Substitutions in a nanobody designed against a bacterial cupin protein

The target was a bacterial cupin domain-containing protein, or possibly one domain of it, with the sequence: MGEWANVVSEKNVPMRHTPWGGEIHWLTFPAVTDSPYLTSGILKIYPGQGHEPHIHQDSEEIILILEGTGIHRYILEDGAEKAFEVNPGDVLWMDRGQLHSTGNYSNGILKVFVVYTHRDIEPL

The starting nanobody, numbered sequentially and not by an antibody scheme, was: QVQLVESGGGLVQAGGSLRLSCAVSGRTDDVLVTGWFRQAPGKEREFVAGITRISGSTYVADSAKGRFTISRDNAKNSVYLQMDSLKPEDTALYYCAAFAAGGPFSGGLHSNFGYWGQGTQVTVSS

In silico complex, binder last:
């Protein structure tokens, strides 16, 4: 790469598969941009799919729902579970080390924009 | 805590229709998805259809797509499964189930249903 991109389009980056069958297009990512602090991407979760409960030890996460309906669950520090139906326009925030999951309980694609406060997030 | 009571099962001829009802009570505001599962004798329980409480988004298994419709009436805390064009292979015990906060927290979407009714029998004769 001669220069890092400041404008990145989903159609111009490769699609990758997550281990659980989702499709991700990394947008802000070391091979594309030179951000020392951020990774972002567009993730598509197909009907009946979702990420197993997990944490990101060194990163916060923001998820913006772009299309579709999902169920988001997380565990608070005191062990209490919270769960919400999430719809387009909703923004989800997860702290570092917070156990969470998002699943698609609909017949349509759940399309989201994700941002991590980490330069090179571990694979989904 | 969430309770679910099914009704509407019975005997019907192939090609016929039935409407199953599920009355949901208890902490109904904690319910995220209400759905239907079925279990034929000697087979594993399988997901049939589900509907989200807030937006009403639906998910129907491939085996039932085009023939079964799930709907809800939030004023009555009820969820319905309209089953059309019934086939003998639809014969099963049909369970209403709920995915609610405080239930199982696992990676499998259908394993998150932690509250179950007793079931209503549907028998489709040829």
């Amino acid at each position: 790469m001669g220069e890092w991109a400041n404008v990145v389009s989903e159609k111009n980056v490769p699609m990758r598969h997550t281990p659980w069958g989702g499709e991700i297009h990394w947008l802000t990512f070391p091979a594309v941009t030179d951000s020392p602090y951020l990774t972002s991407g567009i993730l598509k979760i197909y009907p009946g799919q979702g990420h197993e409960p997990h944490i990101h030890q060194d990163s916060e996460e923001i998820i913006l729902i772009l299309e579709g309906t999902g169920i988001h669950r997380y565990i608070l520090e005191d062990g209490a579970e919270k769960a919400f139906e999430v719809n387009p326009g909703d923004v989800l925030w997860m702290d570092r080390g917070q156990l969470h999951s998002t699943g698609n309980y609909s017949n349509g694609i759940l399309k989201v924009f994700v941002v991590y406060t980490h330069r090179d997030i571990e694979p989904l | 805590q969430v309770q679910l009571v099914e009704s509407g099962g019975g005997l019907v001829q192939a090609g016929g229709s039935l409407r199953l009802s599920c009355a949901v009570s208890g902490r109904t505001d904690d319910v995220l998805v209400t759905g239907w599962f079925r279990q034929a004798p000697g087979k594993e329980r399988e997901f049939v259809a589900g509907i989200t409480r807030i937006s009403g988004s639906t998910y129907v298994a491939d085996s039932a797509k085009g023939r079964f419709t799930i709907s809800r009436d939030n004023a009555k805390n009820s969820v319905y499964l309209q089953m059309d064009s019934l086939k003998p292979e639809d014969t099963a015990l049909y369970y209403c189930a709920a995915f609610a906060a405080g239930g199982p927290f696992s990676g499998g979407l259908h394993s998150n249903f932690g509250y179950w009714g007793q079931g209503t029998q549907v028998t489709v004769s040829s």

All structures and effects on binding described here were computed predictions, not measurements.

The first candidate, I54->T/T58->G in CDR2, was predicted to be neutral. Binder T54 kept the backbone hydrogen bond to target E85 but lost isoleucine's packing against it. Binder G58 added a backbone bond to target N107 while V60 lost its own, so the changes may have offset each other. The starting design remained the parent sequence.

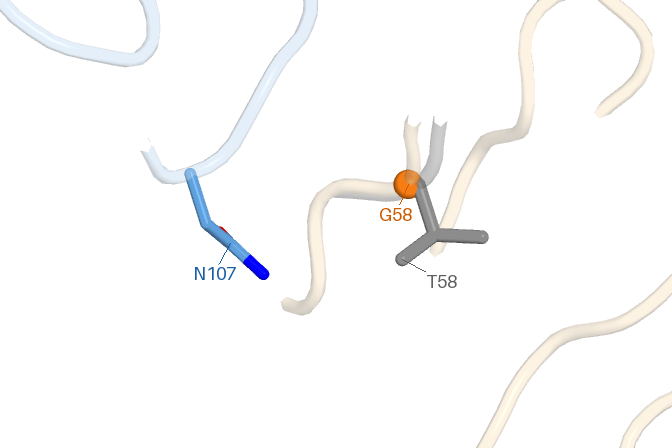
Binder T58->G beside target N107, with the old side chain gray, the new one orange and target residues blue. The close-ups each come from a single predicted structure, whose polar contacts are dashed; a bond that most other predictions lack is treated as absent in the text.

With I54->N/Y59->I, predicted affinity rose. Binder N54 retained the backbone bond to target E85. The binder's tyrosine at 59 had lain across target P47, G48, Y105, S106 and N107, whereas isoleucine covered only Y105 and S106. In CDR3, G107 gained backbone bonds to target G50 and E52, although L109 lost one to target Y105. The smaller side chain may have let the binder settle differently, but the two effects could not be separated. This became the parent sequence.

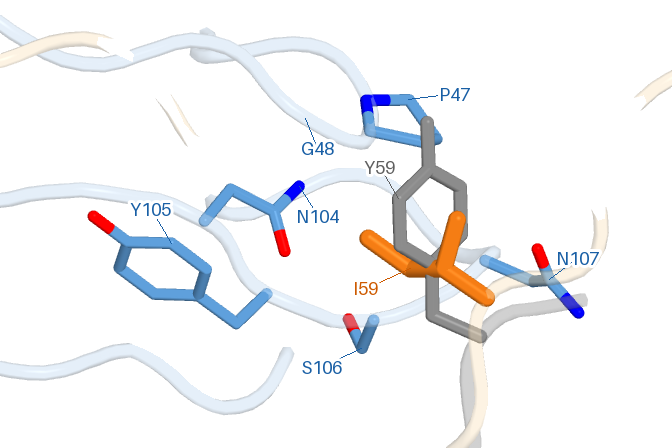
Binder Y59->I with target P47, G48 and N104 through N107.

T58->H/S106->L was computed to be neutral and was not kept. Binder H58 preserved part of the backbone bonding to target N107, and L106, like the serine before it, only grazed the target. Binder H110 gained packing on target Y105, while F99 lost it and G107 gave up its recent bonds.

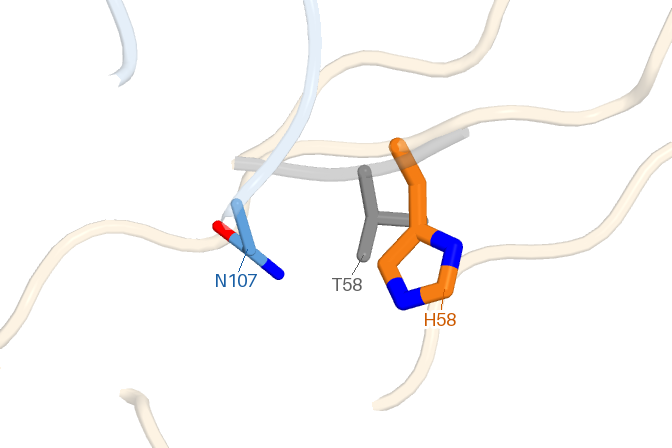
Binder T58->H next to target N107.

The candidate T52->N/G107->Q was far inferior by the score, and no reliable complex was predicted. In the parent, binder T52 had lightly touched target E85 and Y105, and the G107 backbone had bonded to target G50 and E52. Without a dependable structure, the loss could not be traced to either site.

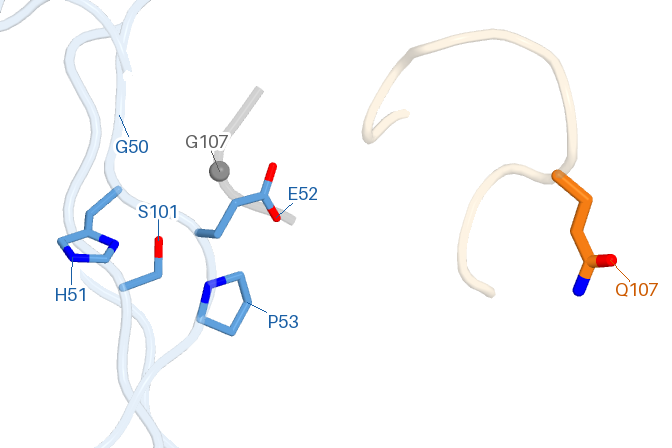
Binder G107->Q, superimposed on the parent's pose, with target G50 through P53 and S101.

Predicted affinity fell steeply with G107->Y/L109->N, which also left the binder's placement uncertain. A large ring had replaced the CDR3 glycine beside target G50 and E52, and a polar amide had replaced the leucine resting on target G48 and Y105. Crowding or the loss of nonpolar contact could have been responsible.

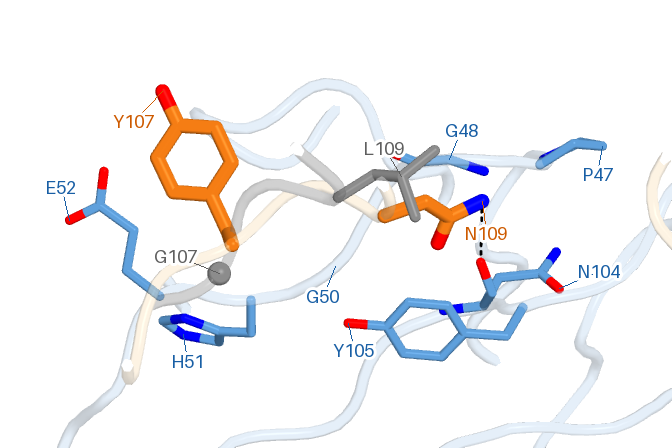
Binder G107->Y/L109->N near target G48, G50, E52 and Y105.

L32->M/A100->V left predicted affinity about level, and the parent stood. In CDR1, the flexible methionine kept leucine's contacts with target I71 and A83 and also reached F84, suggesting that this patch accepted more than one aliphatic shape. Binder V100 lost alanine's faint touch on target R73, and the binder's G103 backbone stopped bonding to that arginine.

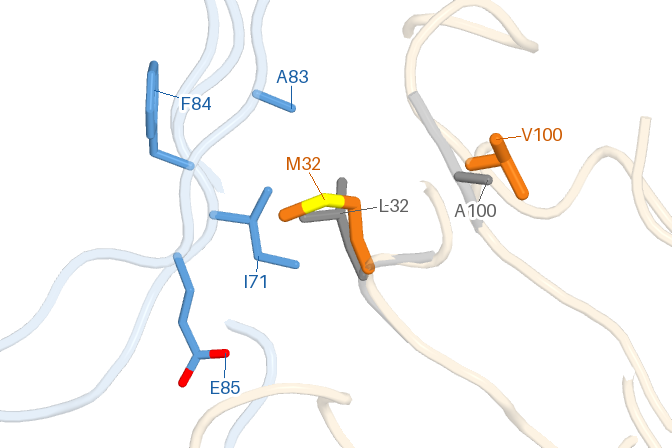
Binder L32->M/A100->V with target I71, A83, F84 and E85.

S57->I/P104->V was predicted to be strongly deleterious. Binder I57 packed against target T69, which serine had only brushed, but neighboring T58 lost its backbone-to-backbone bond with target N107. Binder V104 kept proline's backbone bond to target R73. Added bulk may have displaced CDR2, or removing proline's ring may have loosened CDR3.

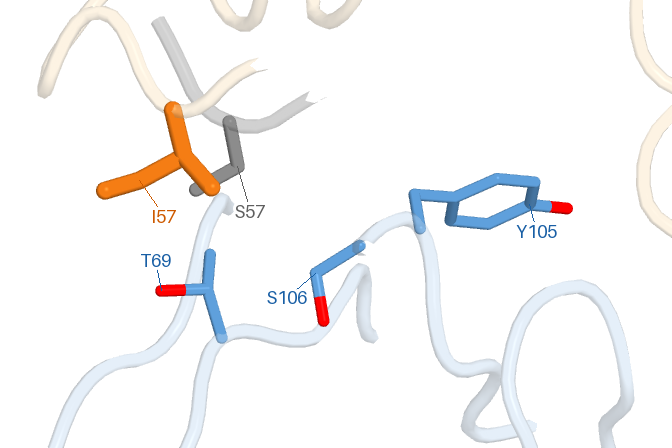
Binder S57->I beside target T69, Y105 and S106.

L32->V/H110->F was computed to be favorable. Though shorter than leucine, binder V32 reached target F84 as well as I71 and A83. Histidine at binder position 110 had made no lasting contact, whereas phenylalanine settled against target G48 and Y105, a surface suited to a flat, nonpolar ring. This packing plausibly outweighed the loss of backbone bonds from binder T58 and G107 and of F99's contact with target Y105. Both substitutions entered the parent sequence.

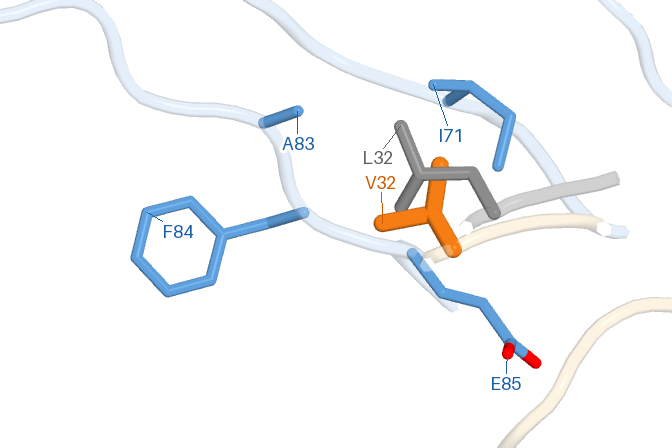
Binder L32->V with target I71, A83, F84 and E85.

S57->Y/L109->R was inferior by the score. Binder Y57 lay against target Y105 and S106, giving up serine's packing on T69 and its bond to the Y105 backbone. Binder R109 hydrogen-bonded to target G48, Y105, S106 and N107, but lost leucine's packing on G103 and N104, and adjacent F110 came away from the target. The new polar bonds apparently did not repay the lost packing.

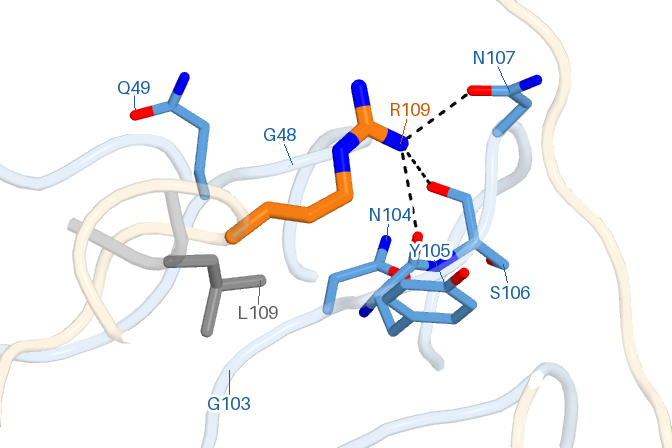
Binder L109->R among target G48, Q49 and G103 through N107.

Predicted affinity barely moved with I51->V/R53->N, so the parent was retained. Both CDR2 residues had been marginal to the interface, and V51 made no persistent contact. The binder's N53 backbone gained a bond to target E85 while T52 lost one, in what looked like an even exchange.

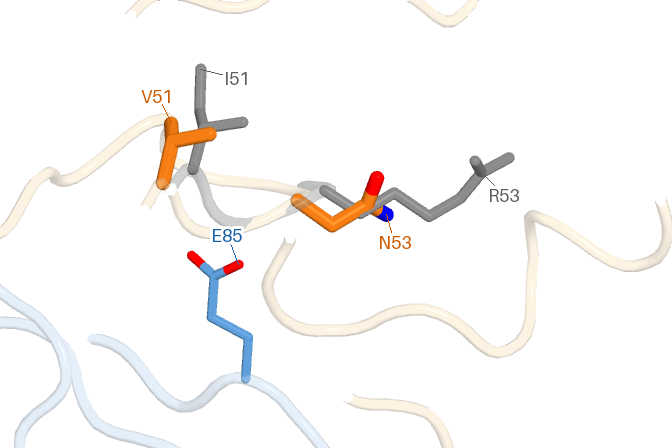
Binder I51->V/R53->N near target E85.

S106->V/G107->Q was predicted to be neutral and was not adopted. Binder V106 stayed peripheral, and Q107 packed on target E52 in place of glycine's backbone bond. Glutamine could therefore fit here, at least in this parent. That cast suspicion on T52->N in the earlier T52->N/G107->Q candidate.

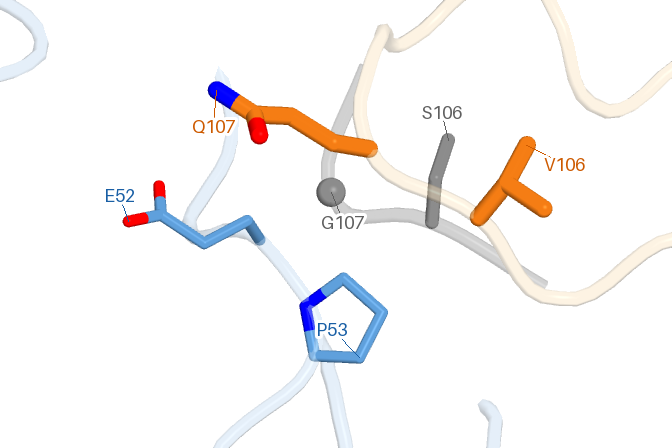
Binder S106->V/G107->Q by target E52 and P53, with the parent laid onto the new pose.

S57->H/F105->Y was computed to be highly unfavorable. Binder F105 had nestled among target P53, R73, I75, L99, H100 and S101. Tyrosine bonded to the backbone of target R73, H100 and S101 but no longer packed on I75 or S101, so its hydroxyl may have been awkward in this partly hydrophobic site. Meanwhile, binder H57 lost serine's bond to target Y105, and N54 lost its bond to target E85, leaving CDR2 an equally possible cause.

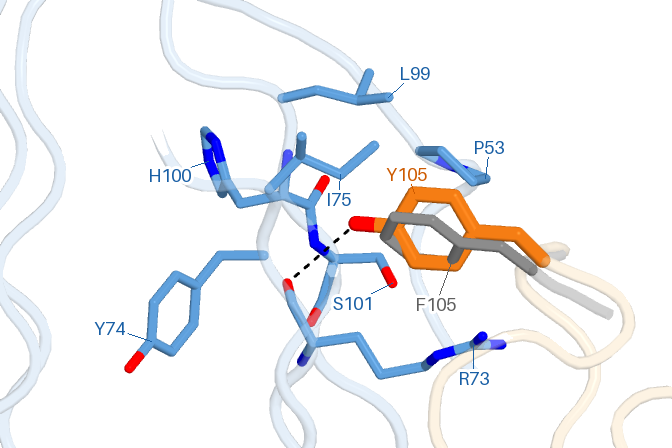
Binder F105->Y surrounded by target P53, R73 through I75 and L99 through S101.

The candidate S57->A/G102->D was predicted to be beneficial. Binder A57 kept the packing on target T69 without serine's hydrogen bond. Nearby, binder T58 regained its backbone pairing with target N107 and I59 reached target P47, while F99 returned to target Y105. A small methyl group may have helped CDR2 seat itself. Binder D102 only skimmed target E81, so the contacts did not reveal its contribution. The pair was carried forward in the parent sequence.

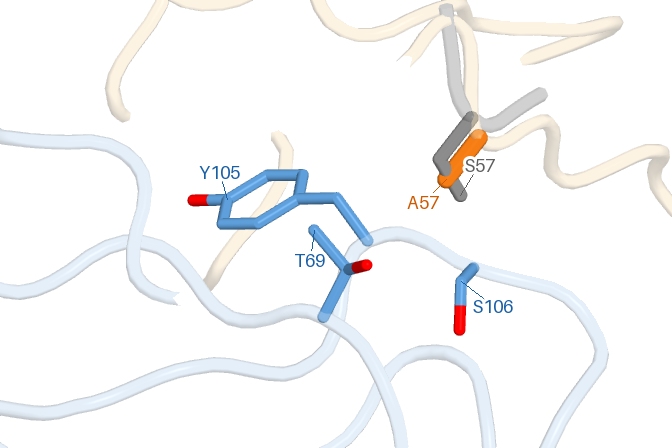
Binder S57->A with target T69, Y105 and S106.

T52->N/G103->W was far inferior by the score and yielded no trustworthy binding geometry. Binder T52 had both packed on and hydrogen-bonded to target E85, and the binder's G103 backbone had bonded to target R73. Asparagine at 52 had again accompanied a collapse, although replacing a loop glycine with bulky tryptophan could have sufficed.

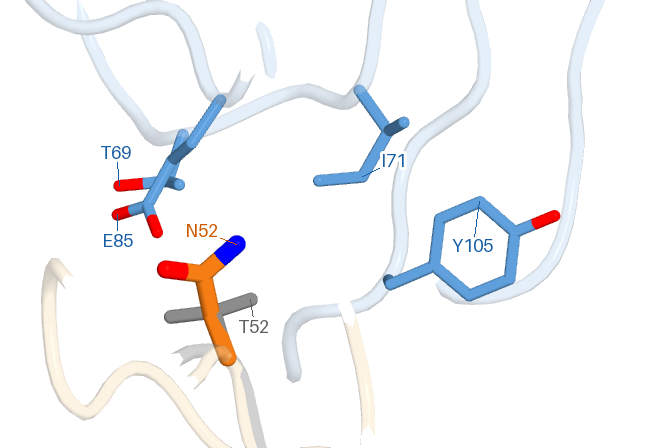
Binder T52->N, superimposed on the parent's pose, with target T69, I71, E85 and Y105.

A sharp fall in predicted affinity followed I59->N/N112->T. Binder N59 formed hydrogen bonds to target S106 and N107 but lost isoleucine's contact with P47. Binder T112 lacked asparagine's bond to target Y105, F99 left that same ring, and A101 lost its hold on target R73 and K82. Polar gains in CDR2 seemingly could not make up for a weakened CDR3.

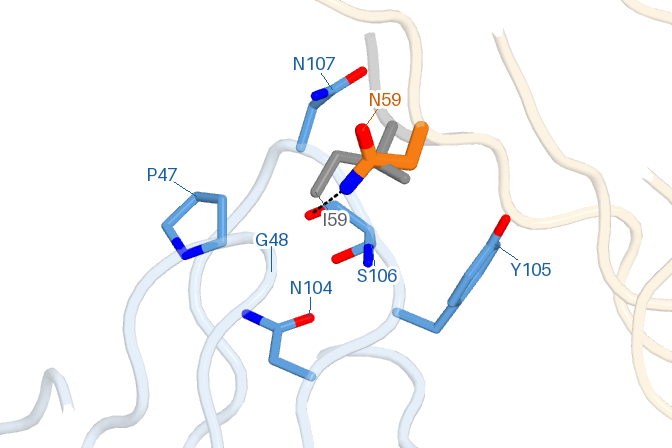
Binder I59->N with target P47, G48 and N104 through N107.

V32->F/I59->Y was computed to be very unfavorable. Binder F32 touched the same target residues as valine, and the restored Y59 again spread onto target G48 and N107. However, binder T52 lost contact with target E85, and A101 lost its backbone bond to target R73. One or both rings may have been too large to let the neighboring segments sit closely.

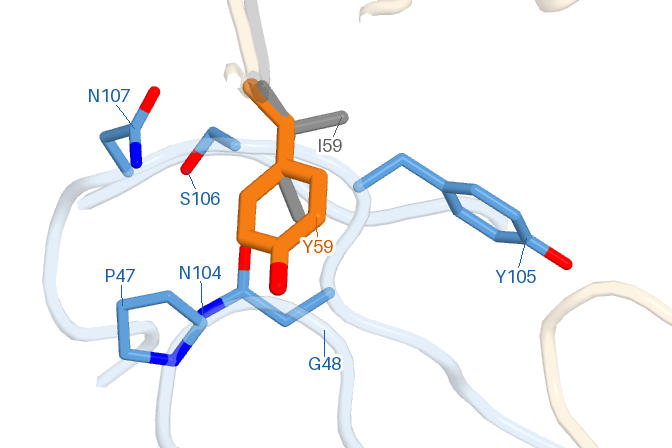
Binder I59->Y against target P47, G48 and N104 through N107.

With S55->R/L109->N, predicted affinity dropped greatly and the complex could not be modelled with confidence. Binder S55 had bonded to target E85 through both backbone and side chain, and L109 had covered target G48 through G50 and G103 through Y105. Arginine's charge might have suited the glutamate, but its length differed greatly from serine's. The second failure involving L109->N suggested a need for leucine's nonpolar surface.

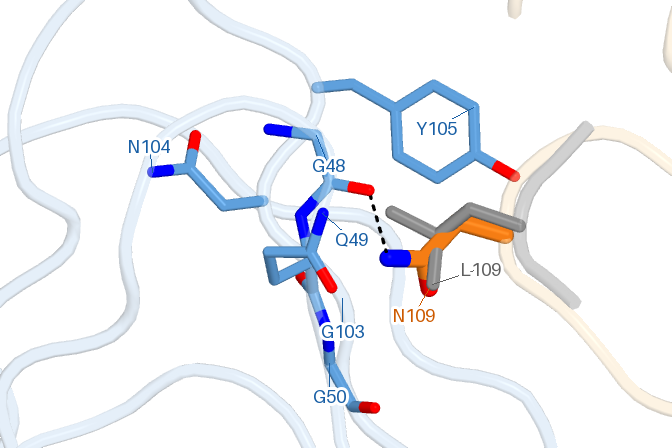
Binder L109->N with target G48 through G50 and G103 through Y105.

V32->S/T52->A was predicted to be severely deleterious. Binder S32 held on to target I71 but no longer reached A83 or F84. Binder A52, lacking threonine's hydroxyl, lost the hydrogen bond to target E85 and scarcely touched it. Each smaller side chain gave up contacts, and either could have driven the decline.

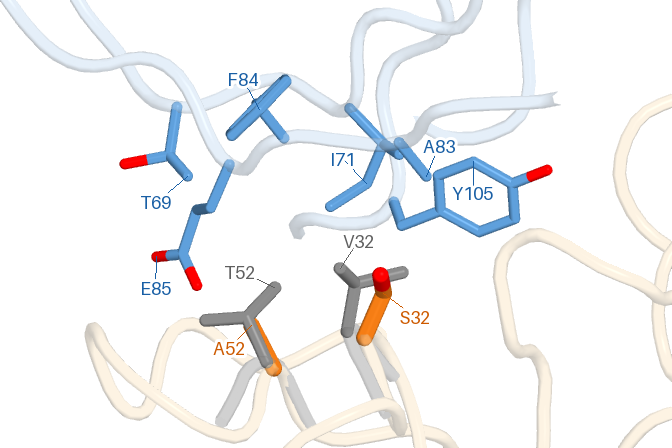
Binder V32->S/T52->A with target T69, I71, A83 through E85 and Y105.

The best design was thus the parent sequence carrying L32->V/I54->N/S57->A/Y59->I/G102->D/H110->F. It was far superior to the starting design by the score, and its interface was predicted with confidence.

Its sequence was: QVQLVESGGGLVQAGGSLRLSCAVSGRTDDVVVTGWFRQAPGKEREFVAGITRNSGATIVADSAKGRFTISRDNAKNSVYLQMDSLKPEDTALYYCAAFAADGPFSGGLFSNFGYWGQGTQVTVSS

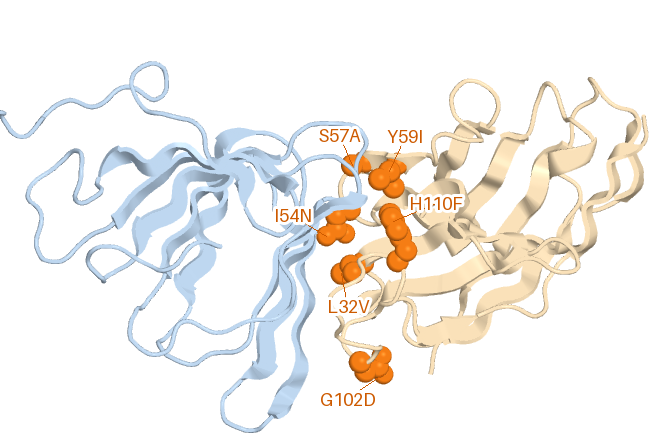
The complete complex, with the target pale blue, the binder pale orange and side chains differing from the start as orange spheres.

Because substitutions came in pairs, the preferences at single positions remained inferences. The predictions favored nonpolar side chains of fitting size on the target's packing surfaces: binder V32 and V33 around target I71, F99 across target I71, R73 and Y105, and F105 in the site lined by target P53, I75 and L99. Target Y105 was a hub, also meeting binder I59, L109 and F110 and hydrogen-bonding to N112.

Around this packing, the predictions favored small hydroxyl side chains at binder 52 and 55 for target E85, and alanine at 57 against target T69. Target R73 was held by the backbone of binder A101, G103 and P104, and target N107 by that of T58 and V60. Binder positions 51, 53, 54, 58, 100 and 106 tolerated the replacements tried.

The predictions argued against bulk at binder 57, against replacing T52 or L109, and against either a ring or a small polar residue at 32. Tyrosine at 105, asparagine at 59 and disturbance of the G103 and P104 segment were also suspect. Above all, candidates that gained hydrogen bonds at 59, 105 or 109 while giving up nonpolar packing were predicted to bind less well.